Client: The target is a bacterial N-acetyltransferase domain-containing protein, possibly just one domain of it. Where does my 63-residue minibinder sit on it?

Target: MITNDSSFQVSTDQSRLDIPMIYRFLSEQSTWAVGISRPIVERAIENSLCFGGYLDGRQIAFARVITDYATFANLVDMFVVPEYRGNGYGKQLIGVMLRHPSLQKLRHFTLATTDSHELFTRFGFTPPLRPETLMERYFPNIYLS

Starting binder: HIMTKAEKEAEAARLFEEFKEARAPLFDIIDSHPKGSPEYEAAMDRLDEVDEVYRKIMKELLA

The predicted pose of the binder on its target:
Amino acid sequence: MITNDSSFQVSTDQSRLDIPMIYRFLSEQSTWAVGISRPIVERAIENSLCFGGYLDGRQIAFARVITDYATFANLVDMFVVPEYRGNGYGKQLIGVMLRHPSLQKLRHFTLATTDSHELFTRFGFTPPLRPETLMERYFPNIYLS
Amino acid sequence: HIMTKAEKEAEAARLFEEFKEARAPLFDIIDSHPKGSPEYEAAMDRLDEVDEVYRKIMKELLA
């Protein structure tokens, strides 16, 4: 059951983002972006459609969508502040994100996850239909090497 | 003189804990002062400095 909390709001207004909090999470807790510098976080946010999740005006959740607003999107850097997990806020954020007008009628909306497959399956995500067509250049220690 | 892979990984983990410890009081200052105040801006500048030093040390360690 998704918990509806009338004080929880999702917004794409970049001026509301708690940049220090996002930067701390990515650089310390993310496991995929450890050591990322603040200027890189700010540039990434500036060039993405970002969703902030707010409880009583304080940001407790985040998601960043890399997109051309026309054909493709990639969800990255999604998190809920640990003490607020398990209350349905992640589901609410995903729901708002997927209904956003700028993210309709895309051919492809991708993401990578280590432990949230069931959550995203409920929103219609599947394993890749043609995994043999996917390639990557991956540099796991880019911020530390 | 030459560190093994295991020794480099252990040192990297230790340096990461030091990095987090050094940043914690700076984030406390940021959280307790208005955006743009002298204290806030000084703490943000110190964070950038700590981050740069950490990256340089890690780059040399993992080279």
């Amino acid at each position: 059951m998704i918990t509806n909390d009338s004080s929880f709001q999702v917004s794409t207004d970049q001026s509301r983002l708690d940049i220090p909090m996002i930067y701390r999470f990515l650089s310390e807790q993310s496991t995929w972006a450890v050591g990322i510098s603040r200027p890189i976080v700010e540039r990434a946010i500036e060039n993405s459609l970002c969703f902030g999740g707010y409880l009583d005006g304080r940001q407790i959740a985040f998601a960043r969508v890399i997109t051309d607003y026309a054909t493709f999107a990639n969800l990255v850097d999604m998190f809920v502040v640990p003490e607020y997990r398990g209350n349905g806020y992640g589901k609410q954020l995903i729901g708002v994100m997927l209904r956003h007008p700028s993210l309709q009628k895309l051919r492809h909306f991708t993401l990578a996850t280590t432990d949230s497959h069931e959550l995203f399956t409920r929103f219609g995500f599947t394993p890749p239909l043609r995994p043999e067509t996917l390639m990557e250049r991956y540099f796991p220690n880019i911020y530390l090497s | 003189h030459i560190m093994t892979k295991a020794e480099k990984e252990a040192e990297a983990a230790r340096l990461f804990e030091e990095f987090k410890e050094a940043r914690a009081p700076l984030f406390d200052i940021i959280d307790s002062h208005p955006k743009g105040s002298p204290e806030y801006e000084a703490a943000m500048d110190r964070l950038d400095e700590v981050d740069e030093v950490y990256r340089k040390i890690m780059k040399e360690l993992l080279a």

Consultant: The site spans the target's helical Pro20, Tyr23, Arg24, Ser27, Glu28 and Arg38, plus Val34, Leu144 and Ser145 in loops. All the structures and binding effects we discuss are computed predictions, not measurements.

On the binder's first helix, Phe27 lies against target Pro20, Tyr23 and Arg24, and Arg23 pairs with target Glu28. On its second, Asp48 pairs with target Arg38. Every replacement is in the binder, and each mutant is built on and compared with the parent, the best design so far.

Client: What about valine in place of Ile30, asparagine in place of Asp48, proline in place of Arg55 and glutamine in place of Lys59?

Consultant: Predicted binding is greatly reduced, so the parent stays. The mutant cannot be placed reliably on the target. Asparagine removes the charge facing target Arg38, and proline may disrupt the second helix, but their effects aren't separated here.

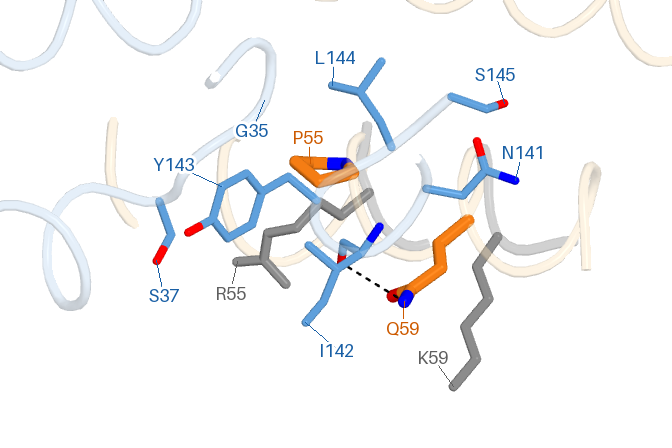
Glutamine in place of Lys59 and proline in place of Arg55 near target Gly35, Tyr143 and Ser145, with old side chains gray, new ones orange and target residues blue. Dashes in these pictures mark polar contacts in a single prediction; the text goes by what most predictions agree on, which may be fewer bonds.

Client: And lysine in place of Phe19?

Consultant: This mutant is predicted to bind more tightly and becomes the parent. Phe19, on the first helix, only grazes target Ser27, and lysine has no lasting contact, so the benefit seems indirect. Target Tyr23 gains a hydrogen bond from binder Arg23 and packing from binder Leu47, while binder Tyr54 and Lys59 let go of target Leu144 and Ser145.

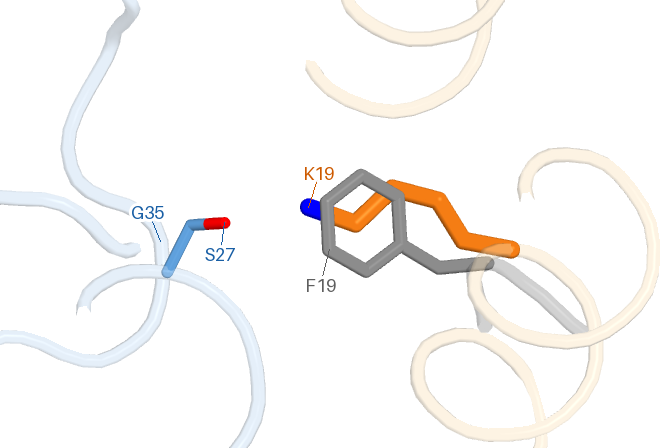
Lysine in place of Phe19, beside target Ser27 and Gly35.

Client: How about valine in place of Ile30, isoleucine in place of Leu47 and serine in place of Asp51?

Consultant: Predicted affinity is higher, and all three carry forward. The smaller valine still rests against target Pro20, now joined by binder Tyr40. On the second helix, positions 47 and 51 give up their packing and hydrogen bond with target Tyr23. Better coverage of the nonpolar proline ring may outweigh that, though no single replacement can take the credit.

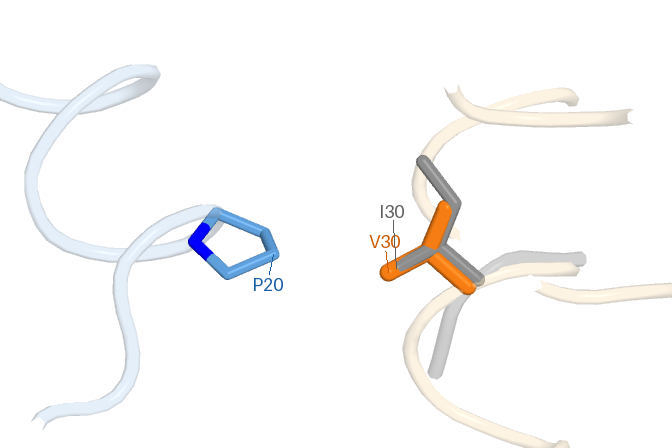
Valine in place of Ile30, beside target Pro20.

Client: What happens with methionine in place of Arg23, aspartate in place of Ala24, arginine in place of Tyr40 and methionine in place of Arg55?

Consultant: The set is predicted to be very harmful, and no dependable binding arrangement emerges. In the parent, Arg23 hydrogen-bonds to target Tyr23 and Ser27 and forms a salt bridge with Glu28. Methionine cannot reproduce that polar network, a plausible cause among several.

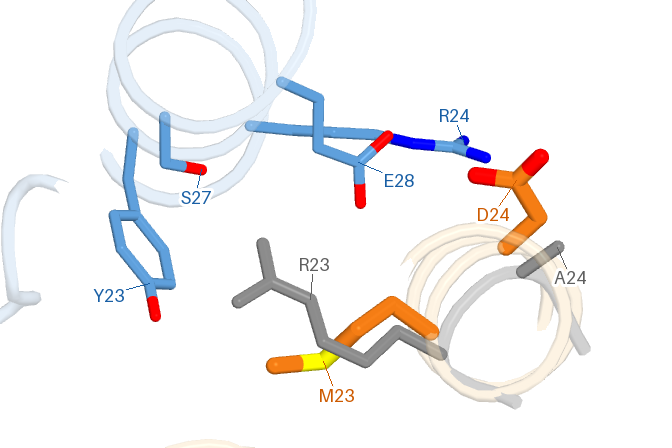
Methionine in place of Arg23 and aspartate in place of Ala24, overlaid on the parent's pose near target Tyr23, Arg24, Ser27 and Glu28.

Client: And asparagine in place of Arg23, leucine in place of Val30 and isoleucine in place of Tyr40?

Consultant: Predicted affinity is far lower, with the binder's position uncertain. Asparagine is polar but short and neutral, so it probably cannot stand in for arginine at target Glu28. The other replacements both alter side chains covering target Pro20.

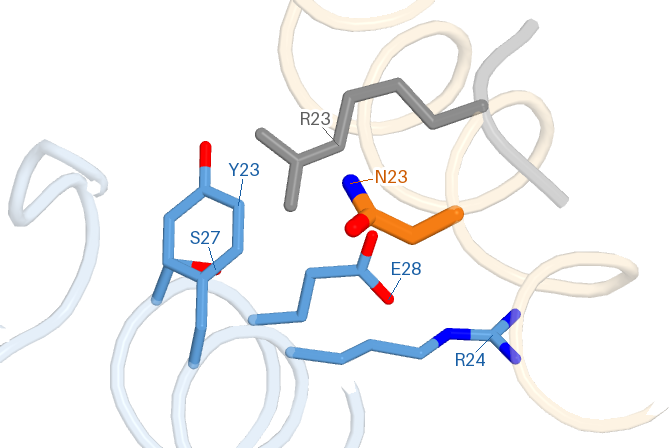
Asparagine in place of Arg23, overlaid on the parent's pose near target Tyr23, Ser27 and Glu28.

Client: What of glutamate in place of Lys20, aspartate in place of Phe27 and histidine in place of Arg55?

Consultant: This mutant is predicted to bind far more weakly and finds no convincing fit. Aspartate puts a small charged group where a ring covers target Pro20, Tyr23 and Arg24. Binder Lys20 lies against target Glu28, which might also repel the new glutamate.

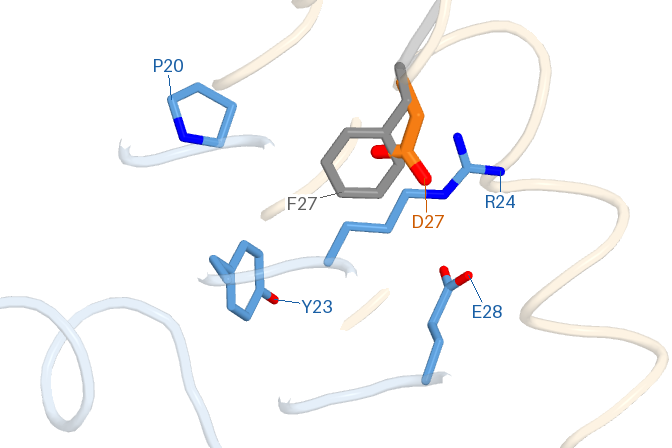
Aspartate in place of Phe27, overlaid on the parent's pose near target Pro20, Tyr23 and Arg24.

Client: Suppose we have isoleucine in place of Tyr40, glutamine in place of Met44 and glycine in place of Asp48?

Consultant: Predicted binding is sharply reduced, leaving no trustworthy placement. This stretch of the second helix normally meets target Pro20 and Arg38. Glutamine is more polar than methionine, and glycine both removes the salt-bridging charge and tends to loosen helices; either could contribute.

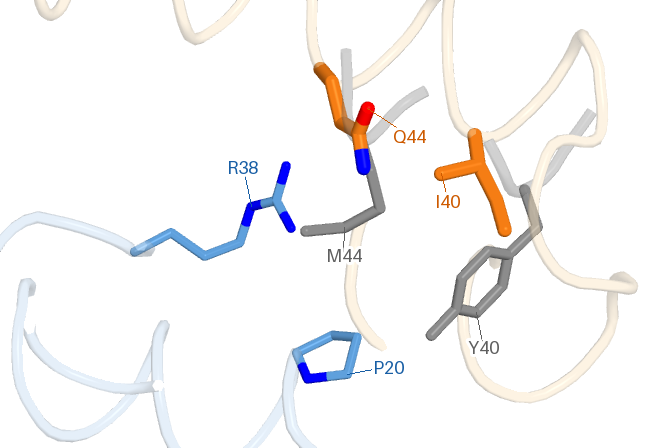
Glutamine in place of Met44 and isoleucine in place of Tyr40, overlaid on the parent's pose near target Pro20 and Arg38.

Client: What does asparagine in place of Asp48 do alone?

Consultant: It is predicted to be very harmful, enough to leave the complex unresolved. Asparagine is nearly the same size as aspartate but uncharged, which suggests that the salt bridge to target Arg38 is what matters at this position.

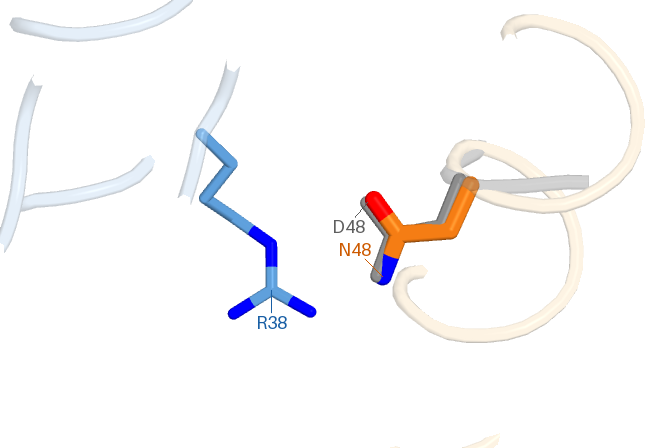
Asparagine in place of Asp48, overlaid on the parent's pose near target Arg38.

Client: And aspartate in place of Phe27, methionine in place of Ile47 and isoleucine in place of Leu62?

Consultant: Predicted affinity is much lower, without a reliable fit. Binder Ile47 and Leu62 only skim target Tyr23 and Leu144, so suspicion falls mainly on losing the well-packed Phe27 ring.

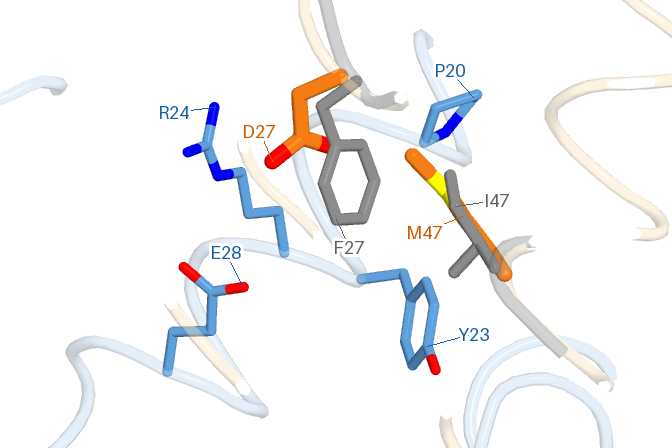
Aspartate in place of Phe27 and methionine in place of Ile47, overlaid on the parent's pose near target Pro20, Tyr23 and Arg24.

Client: How about aspartate in place of Lys20, methionine in place of Phe27 and alanine in place of Arg55?

Consultant: The mutant is predicted to bind much more weakly, and its placement is unclear. Methionine is hydrophobic but lacks phenylalanine's flat face. That may matter, although the acid introduced near target Glu28 could also be responsible.

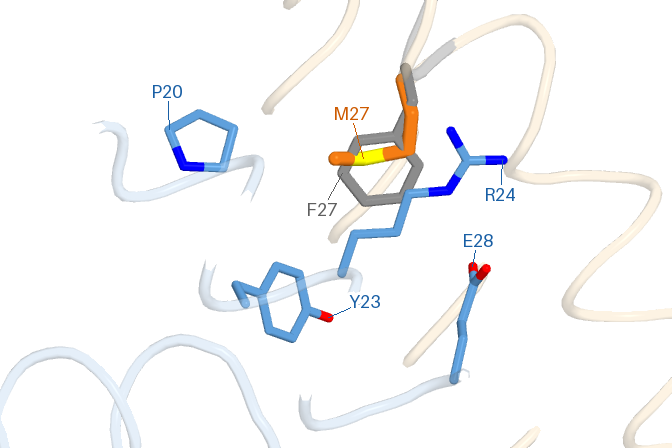
Methionine in place of Phe27, overlaid on the parent's pose near target Pro20, Tyr23 and Arg24.

Client: What about glutamine in place of Glu9?

Consultant: Predicted binding is essentially unchanged, so the parent keeps Glu9. Neither side chain makes sustained contact with the target from this spot early in the first helix, which probably explains the tolerance.

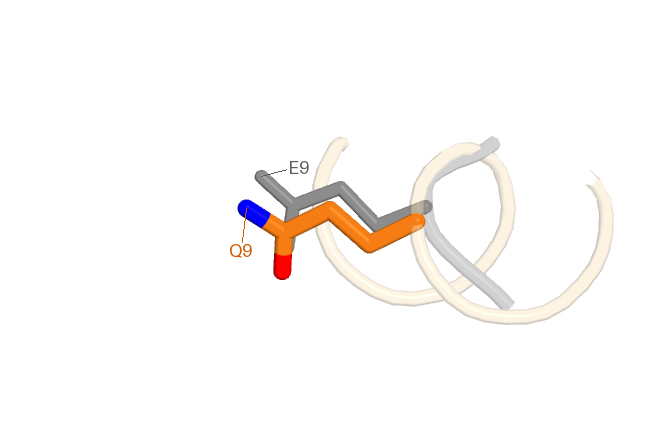
Glutamine in place of Glu9, with no target residue near enough to draw.

Client: And glycine in place of Lys19, valine in place of Met44 and threonine in place of Arg55?

Consultant: Together they are predicted to be harmful. Valine still touches target Arg38 but, unlike the longer methionine, misses Pro20. Binder Arg23 also loses its hydrogen bonds to target Tyr23 and Ser27. A new bond from binder Ser51 to target Tyr23 apparently doesn't compensate.

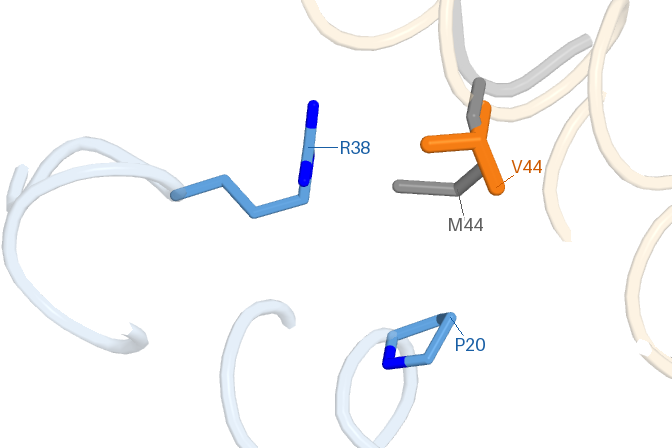
Valine in place of Met44, beside target Pro20 and Arg38.

Client: What comes of valine in place of Lys35, glutamate in place of Met44, histidine in place of Ser51 and tyrosine in place of Leu62?

Consultant: Predicted affinity is far lower, and no clear arrangement appears. Of these residues, only Met44 has substantial contacts in the parent. Glutamate might seem suited to target Arg38, but it would also put charge against nonpolar Pro20. That is one possible explanation, as the other replacements could matter too.

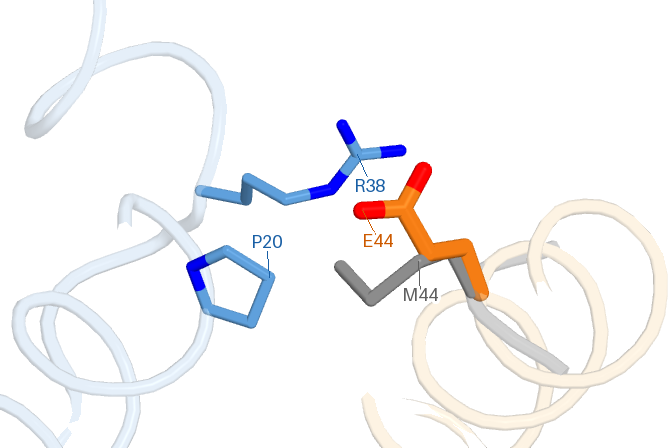
Glutamate in place of Met44, overlaid on the parent's pose near target Pro20 and Arg38.

Client: And isoleucine in place of Leu15, isoleucine in place of Phe16, glutamate in place of Asp31 and arginine in place of Lys59?

Consultant: Predicted binding is improved, and all four enter the parent. On the first helix, Glu31 forms a salt bridge with target Arg24 that the shorter aspartate doesn't make. Binder Ile16 keeps target Val34 but loses Glu28, Ile15 has no stable contact, and Arg59 just brushes target Ser145.

Elsewhere, binder Arg55 gains a hydrogen bond to the backbone of target Ser145, while binder Met58 and Arg23 settle against target Leu144 and Glu28, respectively. The new salt bridge is an appealing explanation, but its effect isn't isolated.

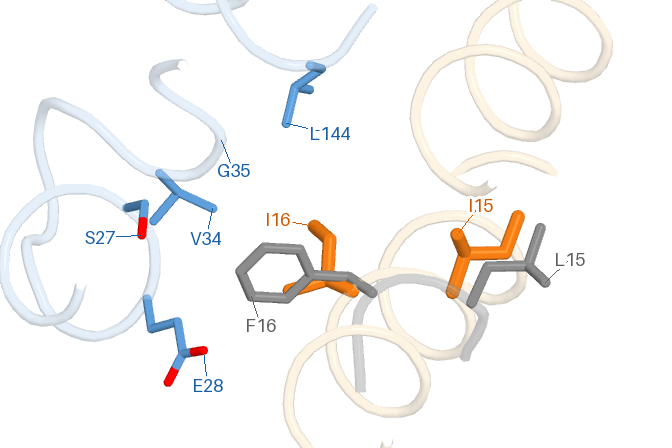
Isoleucine in place of both Phe16 and Leu15, with target Glu28, Val34 and Leu144.

Client: What does tryptophan in place of Phe27 do?

Consultant: That mutant is predicted to bind more weakly. Tryptophan retains the contacts with target Pro20, Tyr23 and Arg24 and adds a hydrogen bond to Glu28. However, binder Val30 and Tyr40 come away from target Pro20, and binder Arg55 loses its bond to target Ser145. The bulkier ring may keep the rest of the binder from seating closely.

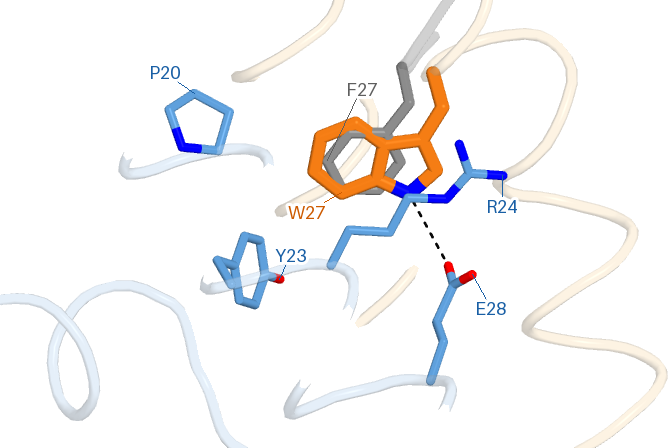
Tryptophan in place of Phe27, beside target Pro20, Tyr23, Arg24 and Glu28.

Client: How about tyrosine in place of Lys20, leucine in place of Ile47 and tyrosine in place of Arg55?

Consultant: Predicted binding is strongly reduced, and the binder shifts on the target. Its Tyr20 still meets target Glu28, but without lysine's complementary charge. Position 55 trades the hydrogen bond with target Ser145 for packing against Leu144, and binder Ile16 leaves target Val34. The new rings seem to make contact at the expense of the overall fit.

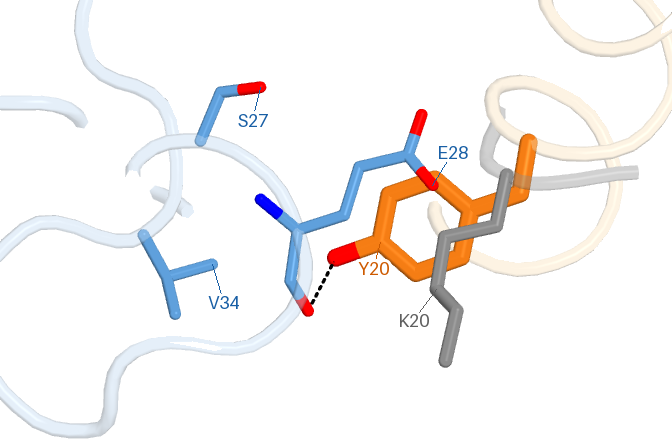
Tyrosine in place of Lys20, beside target Ser27, Glu28 and Val34.

Client: And aspartate in place of Phe27 by itself?

Consultant: Predicted affinity is far lower, with no credible placement. This replacement is therefore damaging even without its earlier companions. Although target Arg24 offers a positive charge, the patch it forms with Pro20 and Tyr23 appears to need broad nonpolar contact.

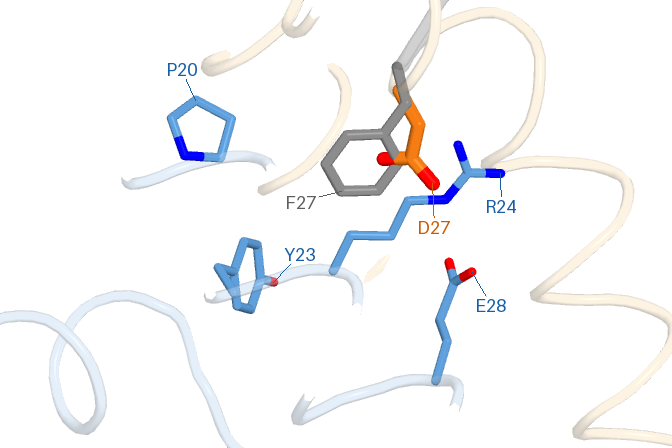
Aspartate in place of Phe27, overlaid on the parent's pose near target Pro20, Tyr23 and Arg24.

Client: What about serine in place of Arg23, leucine in place of Lys35 and glutamine in place of Asp48?

Consultant: The combination is predicted to be severely harmful, and the binding geometry is undetermined. It removes the charged partners of target Glu28 and Arg38 together. Lys35, in the binder's loop, hardly reaches target Ser15 and probably matters less.

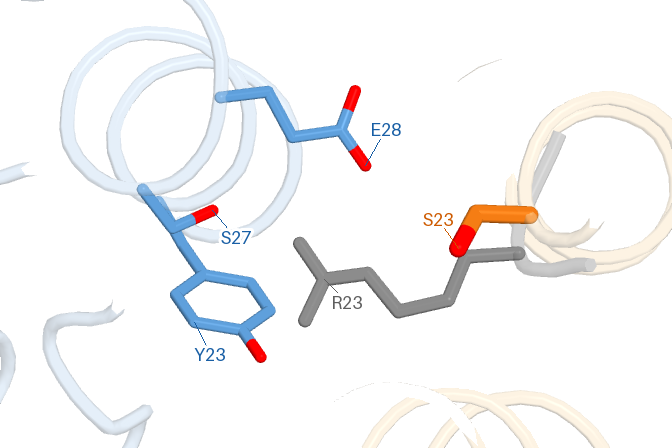
Serine in place of Arg23, with target Tyr23, Ser27 and Glu28.

Client: Which design is best overall?

Consultant: The current parent, which is predicted to bind far more tightly than the starting binder: HIMTKAEKEAEAARIIEEKKEARAPLFDIVESHPKGSPEYEAAMDRIDEVSEVYRKIMRELLA

It carries Ile15, Ile16, Lys19, Val30, Glu31, Ile47, Ser51 and Arg59 as its replacements.

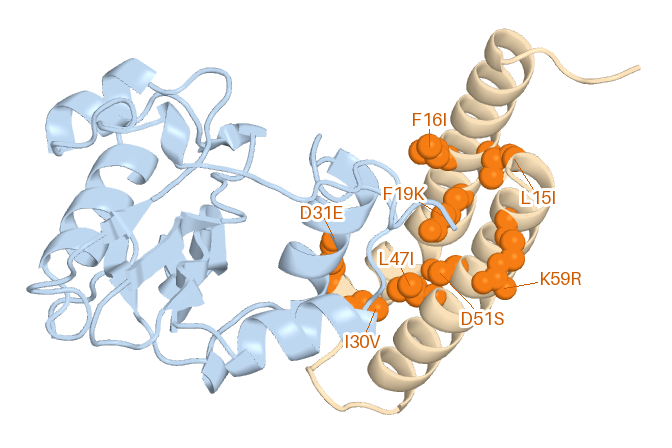
The whole final complex, with the target pale blue, the binder pale orange and side chains that differ from the start as orange spheres.

Client: So what does this target want from a binder?

Consultant: The predictions favor a snug hydrophobic center flanked by complementary charges. Binder Phe27 covers target Pro20, Tyr23 and Arg24, with the binder's compact Val30, aromatic Tyr40 and long, nonpolar Met44 gathered around that proline.

On the flanks, they favor a negative charge at binder position 48 for target Arg38, and arginine at 23 for target Tyr23, Ser27 and Glu28. The best design adds glutamate at 31 for target Arg24, lysine at 20 beside target Glu28, arginine at 55 for the backbone of target Ser145, and hydrophobic side chains at 16 and 58 for target Val34 and Leu144.

The evidence is clearest for binder Phe27 and Asp48, where single replacements isolate the effect; the rest comes from combined replacements or modelled contacts. The predictions argue against neutralizing position 48 or putting aspartate or tryptophan at 27. More tentatively, they disfavor losing the binder's Arg23, acids at 20, short or polar side chains at 44, and proline or glycine within the helices.